User: A binder must pay for stripping water from a protein surface by matching greasy patches with greasy side chains and leaving no charge stranded. How does that play out on the DUF3226 domain-containing protein from Phocaeicola plebeius?

The target is: MTQIFIEARYEKTSEYVFLNTIIKELGFSATLQRINQELQSNGMQADGIFLFPNNTDDGIFENLLEKLMQKETHEQWLHCYSDYETCLGNHYLTPNLKGKLFTYISAQKTLSNTQRNKLGSGQWLFNDAQYWNLNAPELQPLKDFLCNNIS

The starting minibinder, our first template, is: MDDGDLEELFVLILSLFAQRRFFLDRMDSLTFEEIQKKMKEFDDLADKLFEVMQKFGKGGSNFLFDFDYLRESIANYLDFKFDFFKRNFNR

Co-folded model of the target and the binder:
Amino acid sequence: MTQIFIEARYEKTSEYVFLNTIIKELGFSATLQRINQELQSNGMQADGIFLFPNNTDDGIFENLLEKLMQKETHEQWLHCYSDYETCLGNHYLTPNLKGKLFTYISAQKTLSNTQRNKLGSGQWLFNDAQYWNLNAPELQPLKDFLCNNIS
Amino acid sequence: MDDGDLEELFVLILSLFAQRRFFLDRMDSLTFEEIQKKMKEFDDLADKLFEVMQKFGKGGSNFLFDFDYLRESIANYLDFKFDFFKRNFNR
């Protein structure tokens, strides 16, 4: 599945920041070029543009999320999931990366019933260090971007 | 810059994009009322993100993403998907 959308708040000033998801078929450079072209056609200019996962590599938002899992804490889940994918091989469809991440958070026994009911809407408890490592080095590009562009 | 405020900003950005990803994947299967409810949830999340950005001193004028574009795209989709019913009721 290809996710194509552009996210910008069009202010009258030239000082705004634009975060977006890389268009998978276009890759990083072509996606950035399309965003710049669309801004120019609307008479706008971005002070900075960040494309997930890290403003450099081809990829999607979920590539960053996969790097944020608490992998040491949940290494058993990671091993079991890897075995599941290997077992399925090329005989069955395996979940895409969003599906893998959904299974990861769904498997957590520490979720309340209320929290579990909200997983299907993308409410995955990103503020909870039991599940997500916000100190992961893969977040550093986003941290650098934010510090350089909004202070 | 407070590290706690930056972490809160990360959490809100991750939450926004995760919820957006799920909403866009499911939008075709949602009723008009469910989509309206989701739009309010996005508005609330965007308001919180804007509030946290204000702590950085330039947050209001340097929006990190165009939530208006997302709202406009969803509004156009709703008009396309449900306009057929509105025309039939307004004859």
């Amino acid at each position: 599945m290809t996710q194509i959308f552009i996210e910008a708040r069009y202010e009258k000033t030239s000082e705004y920041v634009f975060l977006n998801t890389i268009i998978k078929e276009l890759g990083f450079s072509a996606t950035l070029q399309r965003i710049n072209q669309e801004l120019q056609s609307n008479g706008m200019q971005a002070d900075g543009i960040f494309l997930f996962p890290n403003n450099t590599d081809d990829g999607i938002f979920e590539n960053l999320l996969e790097k944020l899992m608490q992998k040491e804490t949940h290494e058993q889940w990671l091993h079991c999931y890897s075995d599941y994918e290997t077992c399925l091989g090329n005989h069955y469809l395996t979940p895409n990366l969003k599906g893998k991440l959904f299974t990861y958070i769904s498997a957590q026994k520490t979720l309340s019933n209320t929290q579990r009911n909200k997983l299907g809407s993308g409410q995955w408890l990103f503020n909870d260090a039991q599940y997500w490592n916000l100190n992961a080095p893969e977040l550093q590009p986003l941290k650098d971007f934010l510090c350089n562009n909004i202070s | 810059m407070d590290d706690g405020d930056l972490e809160e900003l990360f959490v809100l950005i991750l939450s926004l994009f995760a919820q957006r990803r799920f909403f866009l994947d499911r939008m075709d299967s949602l009723t008009f009322e469910e989509i309206q409810k989701k739009m309010k949830e996005f508005d609330d999340l965007a308001d919180k993100l804007f509030e946290v950005m204000q702590k950085f001193g330039k947050g209001g004028s340097n929006f990190l993403f165009d939530f208006d574009y997302l709202r406009e795209s969803i509004a156009n989709y709703l008009d396309f998907k449900f306009d057929f019913f509105k025309r039939n009721f307004n004859r």

Advisor: The site mixes aromatic and aliphatic side chains with charges and exposed backbone. All structures and binding effects here are computed, with nothing measured experimentally.

User: Would I regret ordering a binder with L14E, F22N and F65Y?

Advisor: Probably; predicted binding gets far worse, with no reliable pose. In the template, L14 lies against target F61, L68 and F126, and F22 against a patch including target F102 and W124. Putting a charge and a small amide there plausibly spoils both nonpolar contacts.

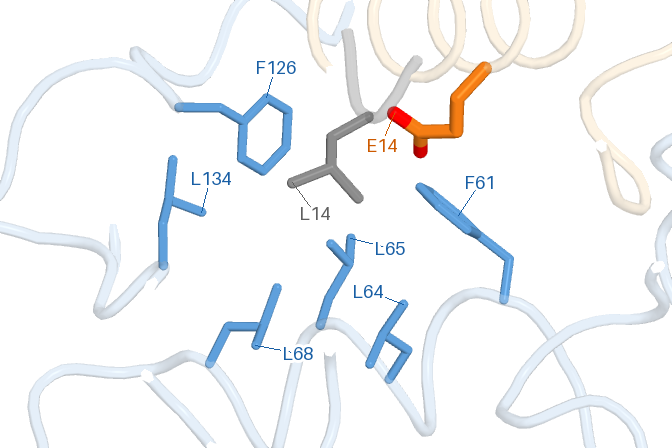
L14E near target F61, L68 and F126, with the old side chain gray, the new orange and target residues blue. Throughout, dashed lines are the polar contacts of just the one model drawn; the text follows the consensus of the predictions, so the two can differ.

User: Do L9Q, L64I and F67L make it stickier?

Advisor: No, it is predicted to be less sticky. Binder L9 rests on target L146, which the polar glutamine only grazes. Positions 64 and 67 make little contact before or after, so I suspect L9Q, though nothing isolates it.

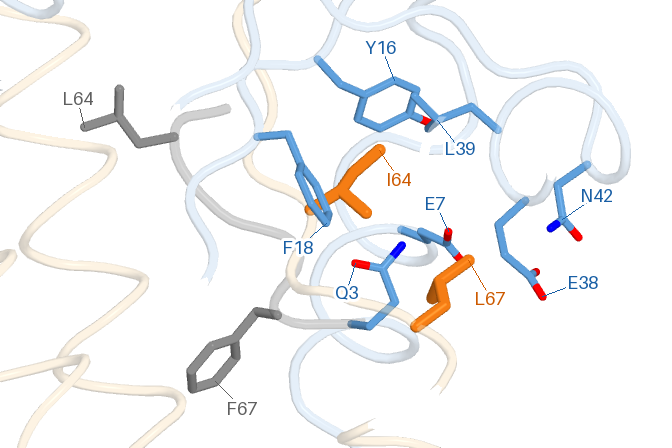
L64I and F67L with target Q3, Y16 and F18.

User: How do M1W, A18Y and R26T affect the bound state?

Advisor: It is strongly destabilised in the prediction, leaving no dependable pose. Binder M1 touches target C147, R26 hydrogen-bonds to target G120's backbone, and A18 nestles against target F61, G122 and F126. Tyrosine may be too bulky for that space.

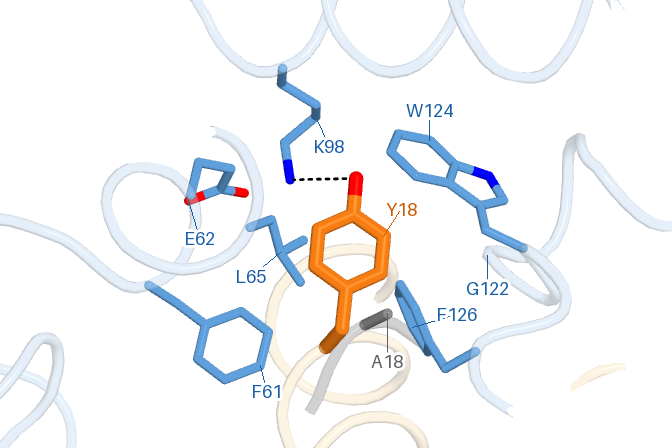
A18Y among target F61, G122 and F126.

User: Tell me whether L9I, L24R and Y69L affect binding.

Advisor: They seem to: predicted binding weakens. Branched isoleucine scarcely reaches target L146, perhaps fitting less well than leucine. Binder R24 merely brushes target T21, while L69 keeps the tyrosine's contact with target F5.

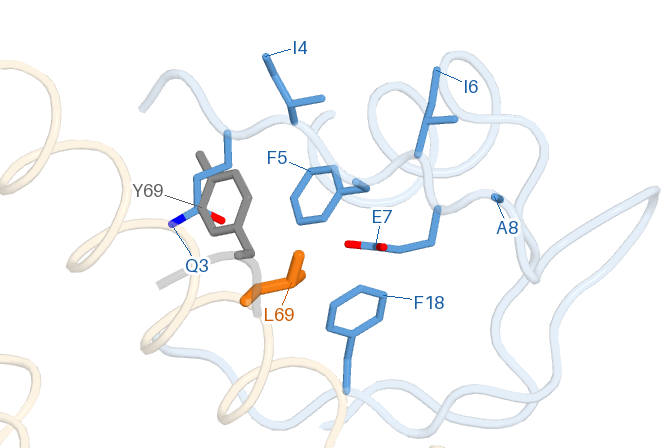
Y69L beside target F5 and its strand.

User: Would I regret E7D, R20G and D66E?

Advisor: Probably; computed binding gets worse. Glycine removes binder R20's salt bridge to target E7 and may loosen the first helix. The shorter binder D7 hardly reaches target L134, and position 66 loses target E7.

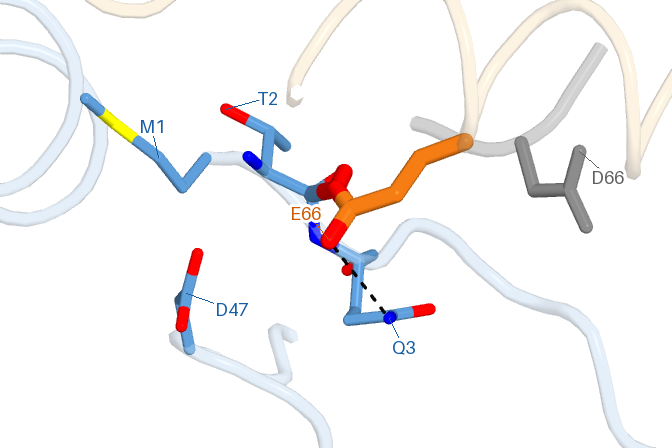
D66E with target M1, T2, Q3 and D47.

User: Do R21Q, F56Y and F65L make it stickier?

Advisor: Yes, stickier by prediction, and this becomes the template. Binder R21 pairs with target E62 but sits near the like-charged target K98; neutral glutamine gives up both interactions, possibly a good trade. Y56 keeps its contact with target I150, and as the pose shifts, L65 gains one with target L19. The credit cannot be divided.

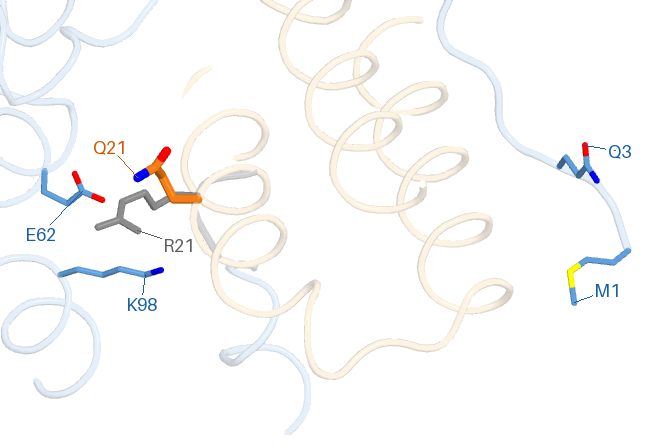
R21Q near target E62 and K98.

User: What do L64I, D66H and F84L do to the bound state?

Advisor: Its modelled stability is essentially unaltered, so the template stays. Binder position 64 loses target Y16, F18 and a backbone hydrogen bond to V17, while position 66 moves from target N20 to F18. Position 84 remains uninvolved. The contacts don't explain why those losses cost so little.

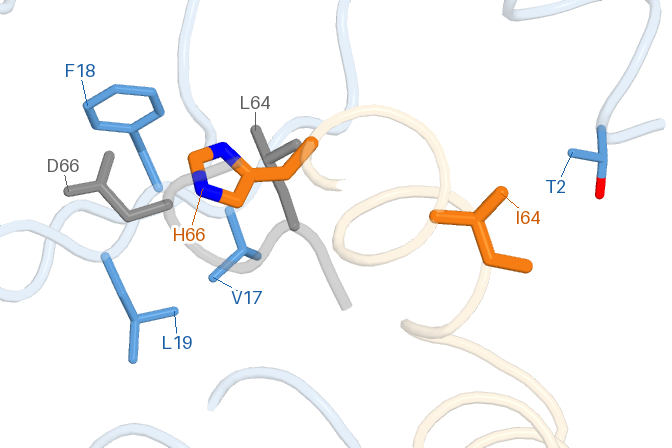
L64I and D66H with target V17, F18 and L19.

User: Tell me whether L9I, S15Y and D25Y affect binding.

Advisor: Apparently so: modelled binding weakens. Binder Y15 adds hydrogen bonds to target N127 and F126's backbone, and I9 reaches target I150 as well as L146. However, D25's salt bridge to target K98 disappears, and binder F10 slips off target L142 and L146. Those losses may outweigh the gains.

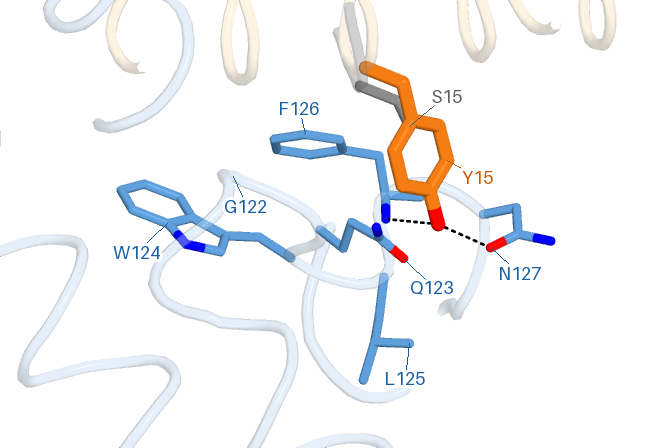
S15Y beside target Q123, F126 and N127.

User: Would I regret ordering A18T, G60N and E72R?

Advisor: Not really; predicted binding is about unchanged, and the template stays. Binder T18 keeps target F126 and trades F61 for G122 and W124, suggesting room for a small side chain. N60 makes no lasting contact, and R72 only skims target N42.

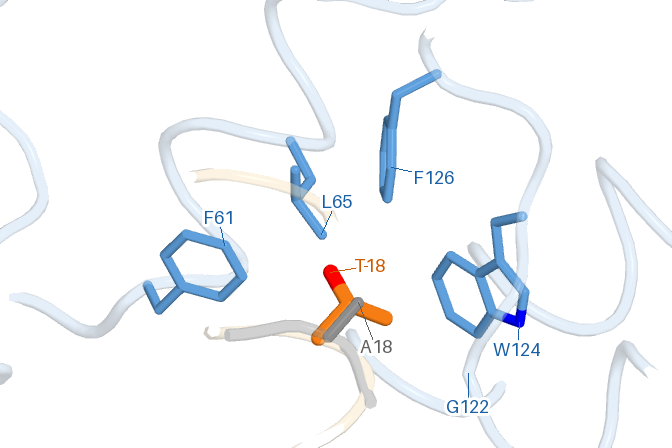
A18T among target F61, G122, W124 and F126.

User: Do L9N, Q36R and L78I make it stickier?

Advisor: No, far less sticky in the prediction, with no trustworthy pose. Of these binder positions, only 9 holds the target in the template, at L146. Short, polar asparagine probably covers that leucine poorly, although the other substitutions could disturb the binder's fold.

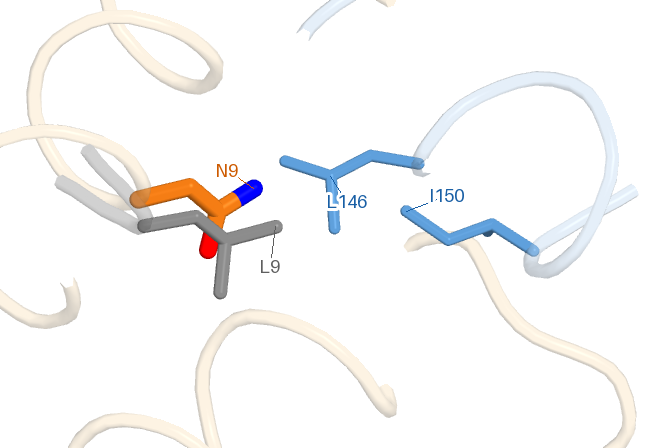
L9N near target L146 and I150.

User: How would you characterise the bound state with Q19Y, L65I and F85M?

Advisor: It is predicted to be destabilised. Binder position 19 moves from target G122 and Q123 to S121, position 65 moves from target L19 to F18, and position 85 stays uninvolved. The shift pulls binder F10 off target L142 and L146, a plausible cost.

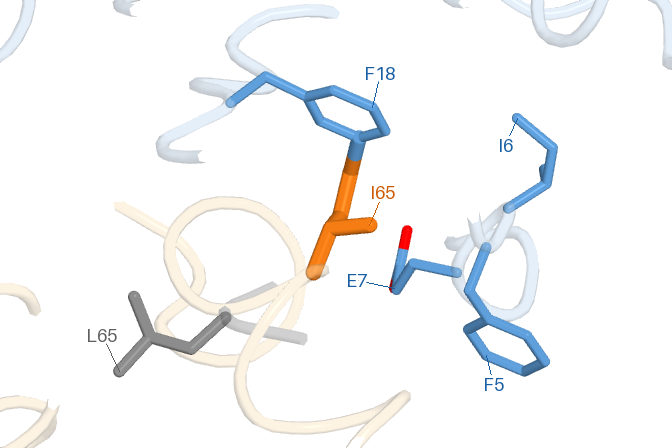
L65I with target F5, I6, E7 and F18.

User: Tell me whether F17T, G59K and D66S affect binding.

Advisor: They seem to: predicted binding improves, making this the template. Binder T17 keeps target F52 and F61 while releasing L19 and N20. S66 leaves target N20 to lie on F5 and hydrogen-bond to I6's backbone; K59 makes no steady contact. Binder R20 also regains its salt bridge to target E7. Smaller side chains may let the binder settle against the target strand, though no substitution is tested alone.

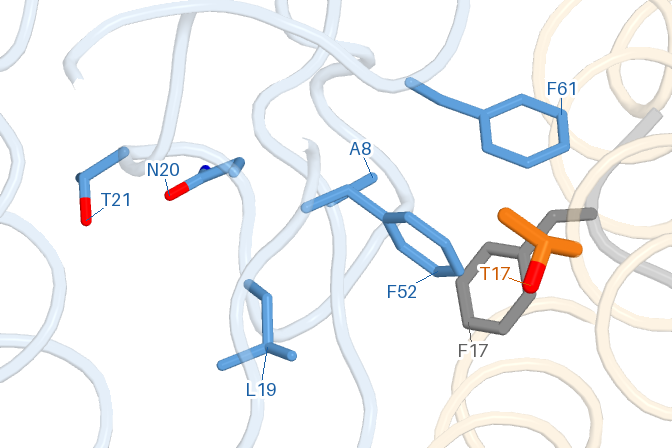
F17T near target L19, N20, F52 and F61.

User: Would I regret E7D, D28P and F80H?

Advisor: Probably; binding is predicted to worsen. Binder position 28 loses target Y16, and proline may distort the first helix, whose R20 loses its salt bridge to target E7. Binder position 7 just grazes target L134 either way, and position 80 stays clear.

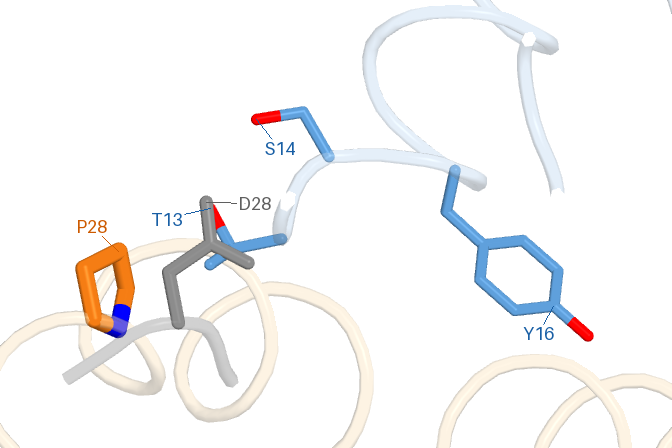
D28P near target T13, S14 and Y16.

User: Do L14Q, F22L and K58R make it stickier?

Advisor: No, the prediction is far less sticky, without a credible pose. Binder L14 again turns polar beside target F61 and F126, and F22 loses the ring lying on target G120 to G122 and W124. K58's hydrogen bond to target N149's backbone is also at stake. Positions 14 and 22 change together both times, so either could be responsible.

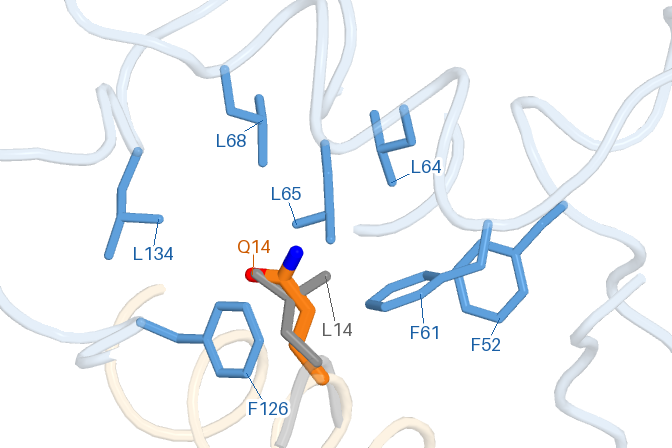
L14Q among target F61, L68 and F126.

User: What is the impact of M1A, K59I and N62E on the bound state?

Advisor: The modelled complex is destabilised. Binder position 1 loses target I150 while I59 picks it up, and position 62 loses its faint touch on target M1 and T2. Binder L65 also loses target Q3 and its backbone hydrogen bond to I4, which may matter more.

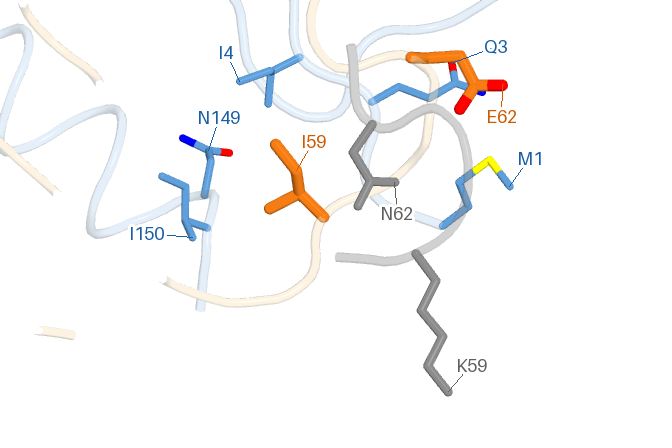
N62E and K59I with target M1, Q3 and I150.

User: Tell me whether Q19A, Q21E and L45S affect binding.

Advisor: They seem to: computed binding weakens. Binder E21 forms a salt bridge with target K98 but approaches the like-charged E62 and leaves Y10 and F61. This mirrors arginine's conflict, suggesting that either charge meets repulsion here. Binder A19 trades target G122 and Q123 for S121, and S45 barely meets Q123.

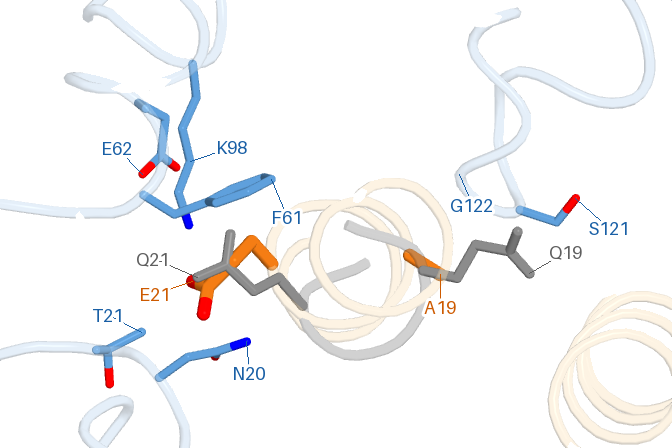
Q21E and Q19A with target E62, K98 and S121.

User: Would I regret ordering L6F, F10Y and Y69F?

Advisor: Probably; predicted binding gets worse. Binder F6 extends from target K143 to L146 and C147, and Y10 adds target L134 to its existing contacts. But F69 loses the tyrosine's hold on target F18, L39, N42 and M44, and the R20 salt bridge breaks. The added bulk may lever the binder out of position.

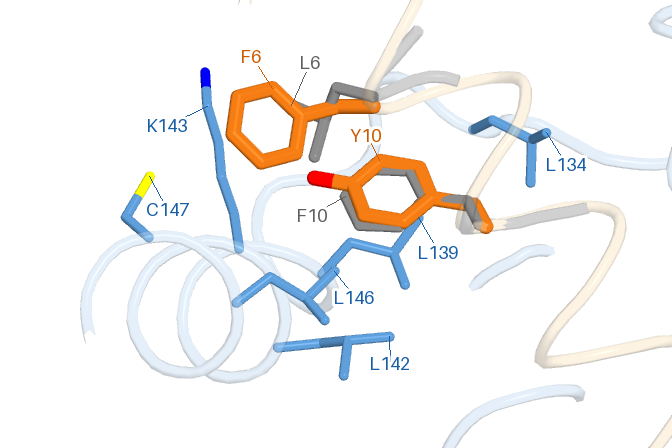
F10Y and L6F with target L134, K143, L146 and C147.

User: Do S15V, Q19L and Q21E make it stickier?

Advisor: No, less sticky as modelled. Binder E21 pairs with target K24 and K98, yet again sits near E62. L19 gives up target G122 and Q123, V15 still only brushes target F126, and binder F22 loses target K98 and G122. The salt bridges apparently fail to compensate.

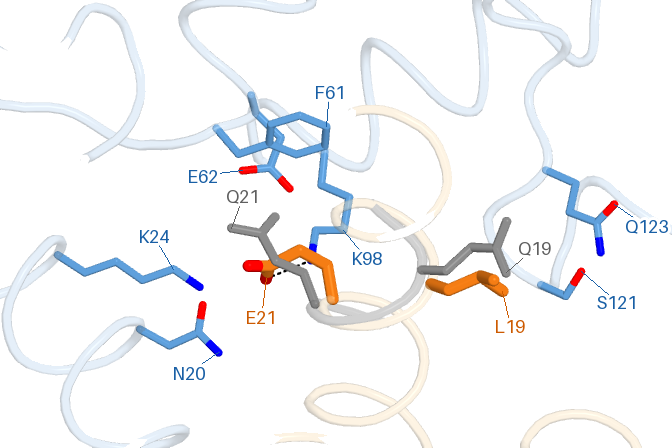
Q21E and Q19L with target K24, E62, K98 and S121.

User: Which design is best overall, and what does this target want?

Advisor: The best predicted binder carries R21Q, F56Y, F65L, F17T, G59K and D66S: MDDGDLEELFVLILSLTAQRQFFLDRMDSLTFEEIQKKMKEFDDLADKLFEVMQKYGKKGSNFLLSFDYLRESIANYLDFKFDFFKRNFNR

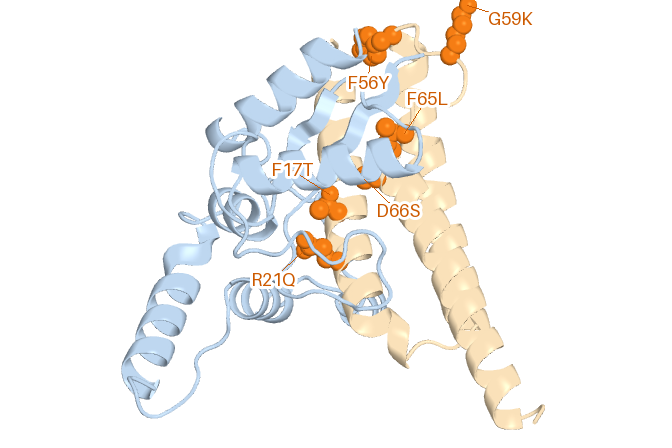
The final complex, with the target pale blue, the binder pale orange and side chains that differ from the start as orange spheres.

With the caveat that substitutions come in groups, the predictions favor a nonpolar face on the binder's first helix: L9 and F10 on target L146 and its neighbours, L14 on target F61 and F126, and aromatic F22 by target W124. They favor small residues at 17 and 18, glutamine at 19, and neutral glutamine at 21. Binder R20 and D25 supply salt bridges to target E7 and K98. On the third helix, L65 and S66 hydrogen-bond to the target strand's backbone, and Y69 covers target F18 and L39.

The predictions disfavor polar residues at 9 and 14, bulk at 18, charge at 21, proline at 28, and extra contacts gained by displacing established ones.